# Nanobody substitutions against an Alistipes DUF3876 protein

This site on the DUF3876 domain-containing protein from Alistipes poses a mixed chemical problem. Tryptophan, tyrosine and leucine side chains lie among arginines and an aspartate, so a binder has to cover hydrophobic surface while leaving charged groups paired or solvated. The binder here is a 122-residue nanobody. All structures and binding outcomes are computed rather than measured.

Target sequence: MCRRNNEYPIPASHLYFRMSEIAGRWCSREGSPEVRIYHNEARRAGGYHVAFAYDAKTVLRRPLRQMWGLCYFDLWGRIGLSYDHERDVLTLAGYGDYYRAEE

Starting nanobody: EVQLVESGGGLVQPGGSLRLSCAASGFTFSDYIYGWFRQAPGQEREFVAMIFAGDGSTDYEDSAKGRFTISRDNAKNTVYLQMNSLKPEDTGVYFCAAKHKDLPGLPENIYWGQGTQVTVSS

Co-folded model of the target and the binder:
């Protein structure tokens, strides 16, 4: 089976990162929606956010949160993030690997 | 086949209340996750509230907590958003959205209504 329930662990280093390290635009090579991670300066809605771009008019924003060593956001369920510093690859659970977009 | 139709929008003064309805047809209502999103002119569509299948747990945008309540009536195949203490910044088009609980949140798996206008103005 080529794709499921793999048990190889995500290296612990991929779970250990600061949100500032993953800021920017990220593109999937597998057709998942584009992601932009940014710091929102608003007092009530401040902090890091994910913009999950379905199309030009439909960009859903959710705060990034960190709890129990897990970085995630919630949209249609919980989406965990991991980051490979060496390859500069961001992985969203259920959406695959993302690579930095040219900016 | 599958349709979401919003209603209940309108013009209301600050501090007022509105209840939005989203009538769902063409699928098994209880198997879907439903949400309300809103969009002001020139801005991105933003999350407001979501109600999950199963236990009916809910999630809200921070600015909506304590003022808005999402709910659903499985007998009427309808999702509601009760909006109280409305503010001018709540103005926008409110969209109902649905996703089957067992599918990933990709754009092709999301059904959207056409939206209903909410205007909060004195």

Numbering is sequential along each chain and follows no antibody scheme. Each candidate makes one substitution in the parent sequence, the best design up to that point, and only an improvement is carried forward.

## A98L

Predicted affinity after A98L stands level with that of the parent sequence. Ala98 in the binder's CDR3 only grazes target Trp76, and leucine does the same despite its extra bulk.

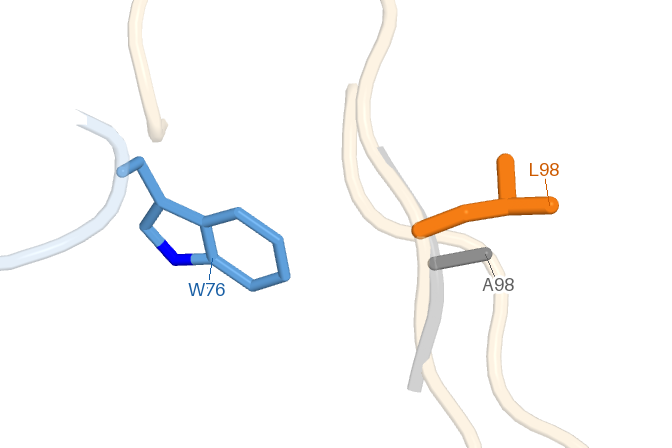
A98L is shown beside target Trp76, with the old side chain gray, the new one orange and the target blue. Throughout, dashed lines are the polar contacts of just the one model drawn; the text follows the consensus of the predictions, so the two can differ.

## I33V

With I33V, the nanobody likely ranks alongside the parent sequence as a binder. Ile33 in CDR1 rests against target Trp76 and valine keeps that contact, so the lost methyl group seems dispensable.

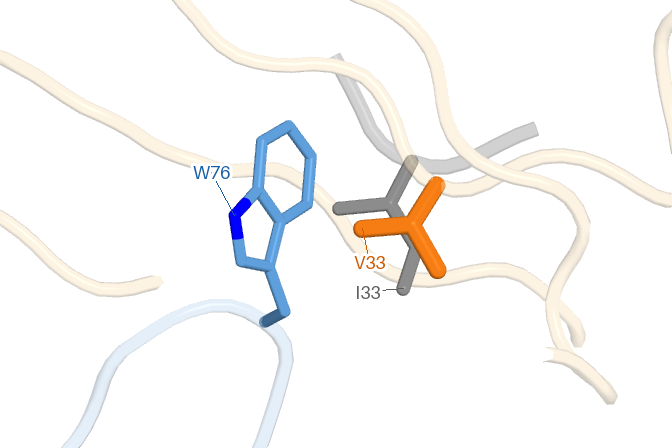
I33V is shown with target Trp76.

## G105P

The G105P candidate is predicted to bind more loosely than the parent sequence. The backbone of Gly105 in CDR3 hydrogen-bonds to target Tyr54 and Tyr95. Proline retains these bonds and adds packing against target Trp76 and Tyr95, so the contacts do not explain the loss. Its ring may restrict a backbone shape that glycine adopts easily.

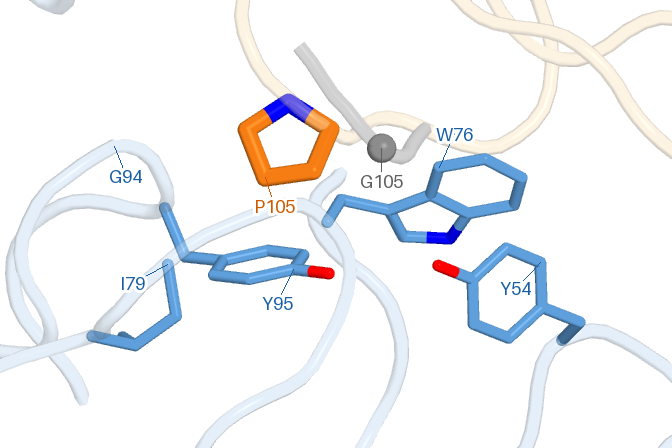
G105P is shown with target Tyr54, Trp76, Ile79, Gly94 and Tyr95.

## G105V

Against the target, the G105V candidate is expected to perform far worse than the parent sequence. Glycine's backbone bonds to target Tyr54 and Tyr95, but with valine no reliable bound arrangement emerges for comparison. A branched side chain may crowd this close approach or distort the loop.

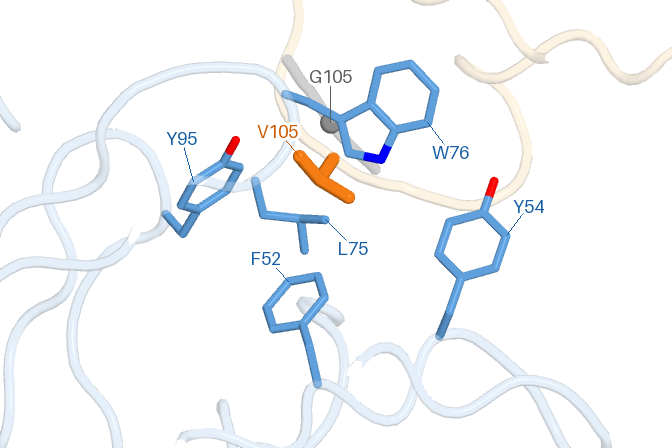
G105V is shown with target Phe52, Tyr54, Leu75, Trp76 and Tyr95.

## F52I

F52I appears inconsequential for predicted binding. The binder's Phe52, in CDR2, lies against target Trp76 and Gly77, whereas isoleucine makes no persistent contact. The phenyl ring's packing therefore seems to contribute little.

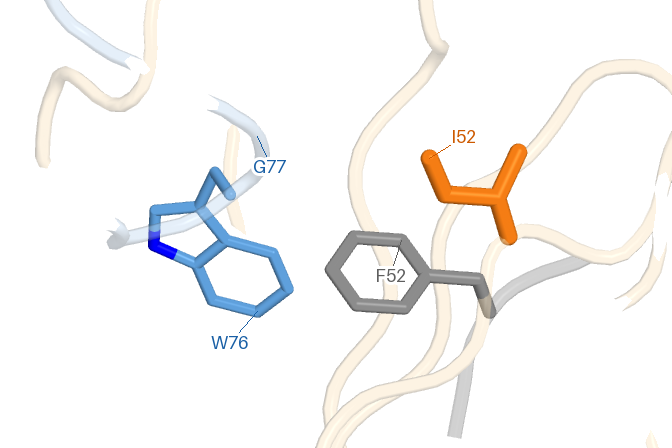
F52I is shown with target Trp76 and Gly77.

## D59Y

Against the parent sequence, D59Y is predicted to make a poorer binder. Asp59 in CDR2 forms a salt bridge with target Arg62 while sitting near the like charge of target Asp74. Tyrosine removes both the attraction and the repulsion, and its failure to find a lasting contact in exchange may account for the loss.

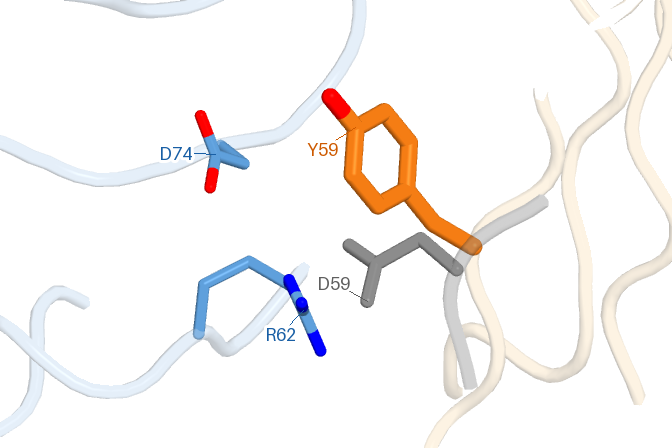
D59Y is shown with target Arg62 and Asp74.

## I33D

Computed affinity after I33D is about equal to that of the parent sequence. Aspartate touches target Trp76 as isoleucine does. Burying a charge is usually costly, so this tolerance suggests that binder position 33 stays partly exposed to water.

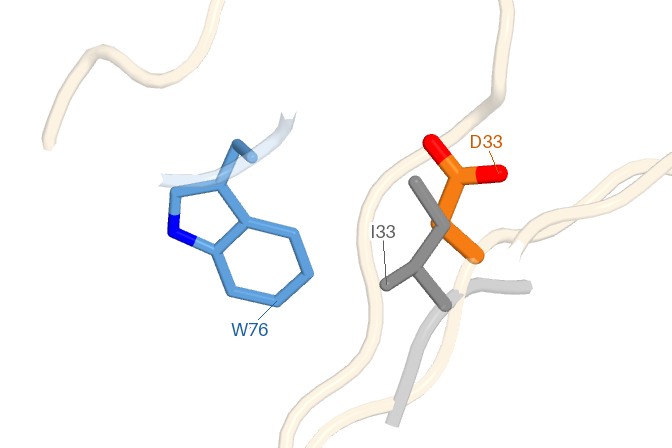
I33D is shown beside target Trp76.

## D59Q

With D59Q, the nanobody is expected to rank alongside the parent sequence. Glutamine gives up the salt bridge to target Arg62, but replaces the repulsion from target Asp74 with a packing contact. These changes plausibly cancel, which suggests that the missing salt bridge alone does not explain the tyrosine result.

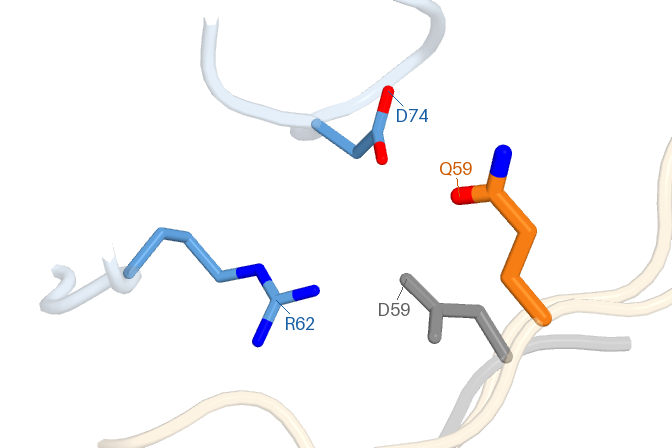
D59Q is shown with target Arg62 and Asp74.

## P107W

The P107W candidate is predicted to bind more tightly than the parent sequence. Pro107 in CDR3 contacts target Pro33 and Tyr54, while tryptophan keeps Tyr54 and trades Pro33 for Thr58. Its broad indole ring probably covers this strand surface better.

Elsewhere, binder Pro104 gains contact with target Tyr95 and binder Ala97 eases away from target Trp76, so a shift in the loop may also contribute. P107W is carried forward into the parent sequence.

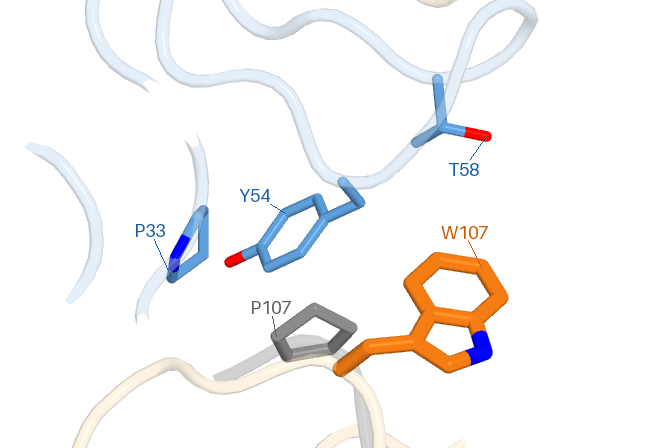
P107W is shown with target Pro33, Tyr54 and Thr58.

## L106W

Against the target, L106W is modelled as performing worse than the new parent sequence. Leu106 in CDR3 sits against target Ser32 and Tyr95. Tryptophan stays on Tyr95 and hydrogen-bonds to Ser32, but binder Pro104 loses its own contact with that tyrosine. The larger ring may disturb neighboring packing by more than the new bond repays.

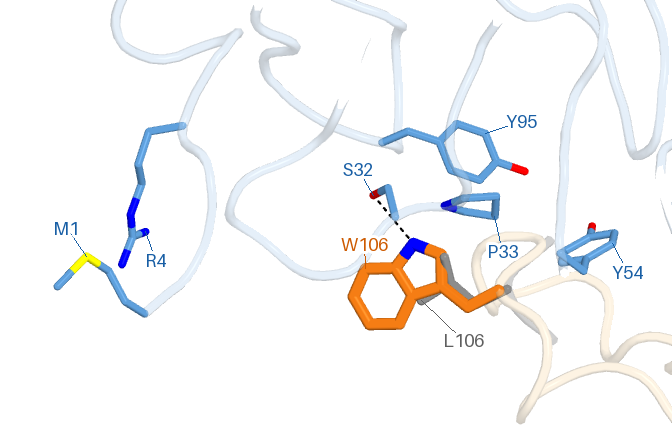
L106W is shown with target Met1, Arg4, Ser32, Pro33, Tyr54 and Tyr95.

## A97I

A97I appears detrimental to predicted binding. Ala97, at the base of CDR3, only brushes target Trp76 in this parent sequence, and isoleucine packs against it. That added contact does not explain the decline, though the branched side chain could crowd its surroundings.

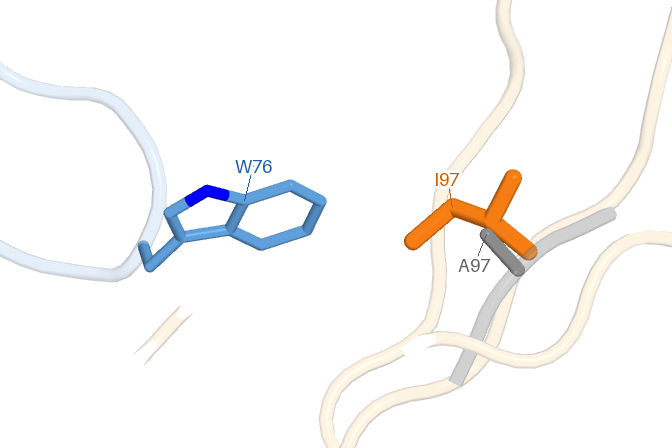
A97I is shown beside target Trp76.

## L106D

Relative to the parent sequence, L106D is predicted to leave the nanobody a poorer binder. Leucine's packing against target Ser32 and Tyr95 gives way to a salt bridge with target Arg3, and binder Asp62 gains another with target Arg65. These ion pairs, perhaps weakened by solvent, apparently cannot replace the lost packing.

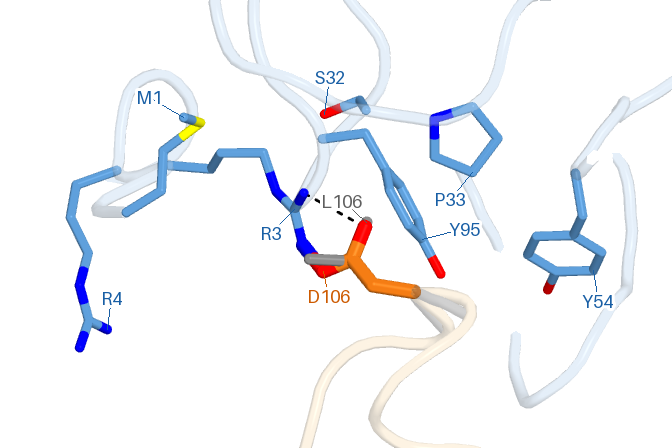
L106D is shown with nearby target residues, including Arg3, Ser32 and Tyr95.

## W107L

Modelled affinity after W107L falls below that of the parent sequence. Leucine keeps tryptophan's contact with target Tyr54 but loses target Thr58. Proline also misses that threonine, supporting the inference that this position rewards a side chain broad enough to span both.

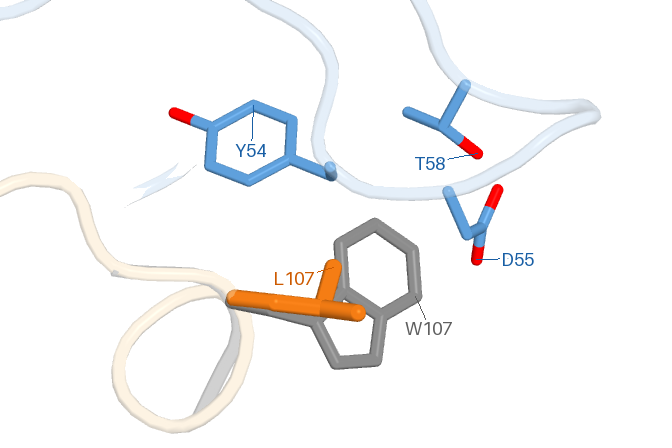
W107L is shown with target Tyr54, Asp55 and Thr58.

## G105P alongside Trp107

With G105P, now made alongside binder Trp107, the nanobody is predicted to rank far below the parent sequence. Glycine's backbone bonds to target Tyr54 and Tyr95, but this time the proline candidate cannot be placed reliably on the target. A loop carrying tryptophan may have less freedom to accommodate proline.

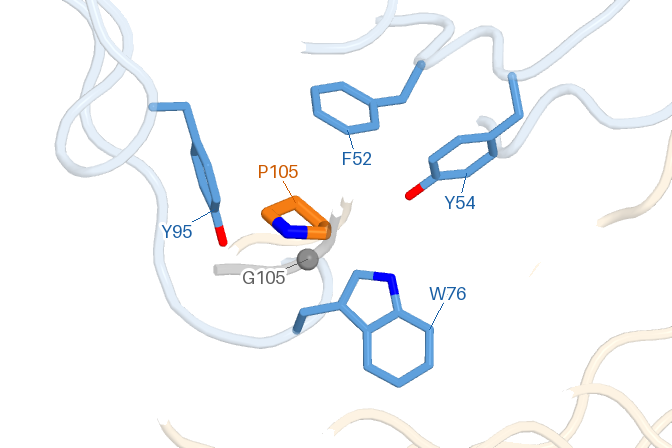
G105P is shown with target Phe52, Tyr54, Trp76 and Tyr95.

## I110V

The I110V candidate is expected to bind far more loosely than the parent sequence. Ile110 in CDR3 bridges target Tyr54 and Trp76, and valine yields no trustworthy model of the complex. Isoleucine's full length may be needed to fill the space between these rings, although there are no new contacts to confirm this.

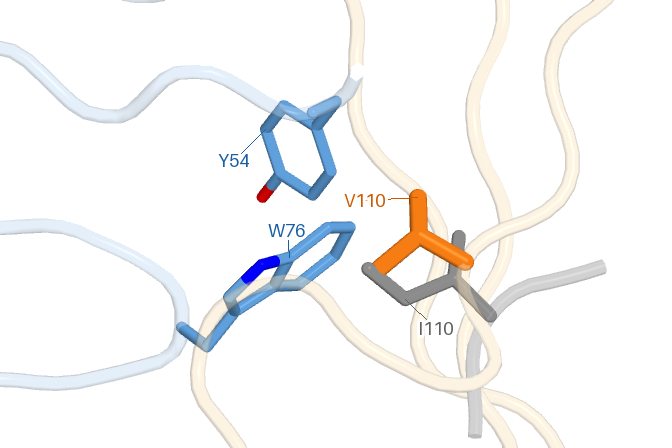
I110V is shown with target Tyr54 and Trp76.

## F52Y

Against the target, F52Y is predicted to perform better than the parent sequence. Tyrosine preserves phenylalanine's packing against target Trp76 and Gly77 and adds a hydrogen bond to the Gly77 backbone. Binder Ala97 also regains its packing against target Trp76.

Since replacing the ring with isoleucine makes little difference in the starting design, the gain plausibly comes from the hydroxyl meeting an available backbone partner. F52Y is carried forward.

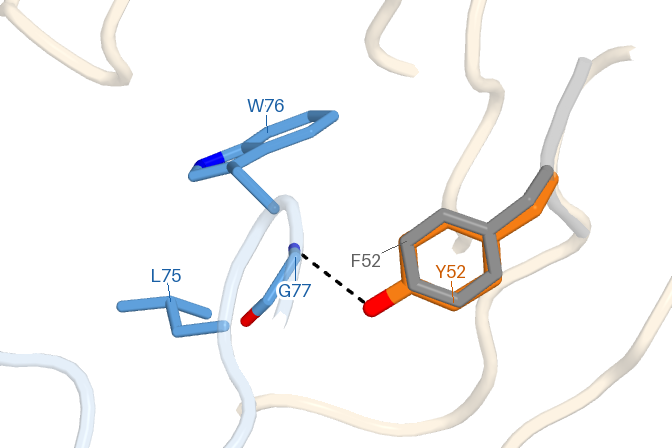
F52Y is shown with target Leu75, Trp76 and Gly77.

## G105L

G105L appears severely detrimental to predicted binding. The parent's Gly105 bonds through its backbone to target Tyr54 and Tyr95, while the leucine candidate has no dependable binding geometry. Leucine restricts the backbone less than proline or valine, so lack of room may be part of the problem.

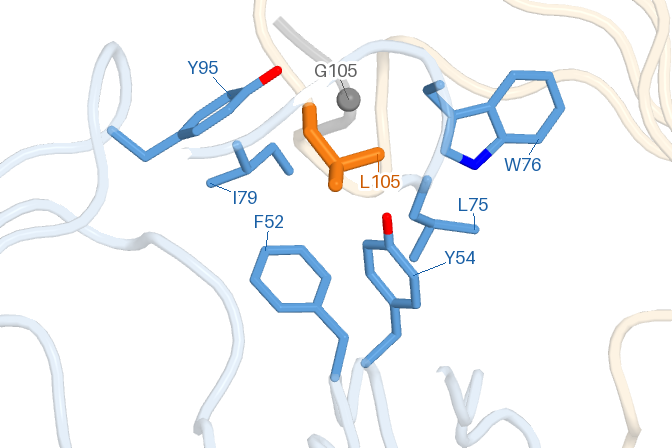
G105L is shown with target Phe52, Tyr54, Leu75, Trp76, Ile79 and Tyr95.

## The resulting design

The best design carries P107W and F52Y. It is predicted to bind far better than the starting nanobody, and its interface is modelled with confidence.

Final sequence: EVQLVESGGGLVQPGGSLRLSCAASGFTFSDYIYGWFRQAPGQEREFVAMIYAGDGSTDYEDSAKGRFTISRDNAKNTVYLQMNSLKPEDTGVYFCAAKHKDLPGLWENIYWGQGTQVTVSS

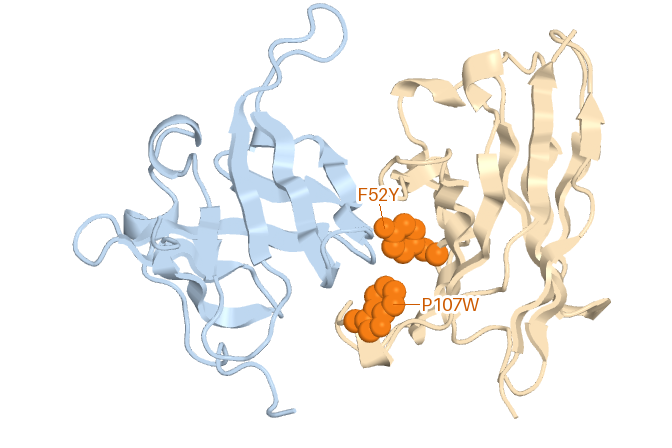
The whole final complex shows the target in pale blue, the binder in pale orange and the P107W and F52Y side chains as orange spheres.

## What this target wants from a binder

The predictions favor a CDR3 fitted closely to target Tyr54, Trp76 and Tyr95. On the binder, that means glycine at 105 for a close backbone approach, leucine at 106 for moderately sized hydrophobic packing, tryptophan at 107 to reach target Thr58, and isoleucine at 110 to bridge the aromatic rings. In CDR2 they favor tyrosine at 52, which combines ring packing with a hydrogen bond to the target backbone.

The modelled framework also takes part, though its positions are untested. Binder Phe37 contacts target Leu60 and Trp76, while binder Glu44 and Glu61 pair with target Arg61 and Arg62, respectively. There is some latitude elsewhere in the binder, since position 33 accepts valine or aspartate, 98 accepts leucine, and 59 accepts glutamine.

The predictions weigh most heavily against replacing binder Gly105 or shortening Ile110. They also disfavor isoleucine at 97, tyrosine at 59, leucine at 107, and tryptophan or aspartate at 106. Added contacts alone are a poor guide here, and the favored substitutions extend the interface while preserving the fit around the target's aromatic side chains.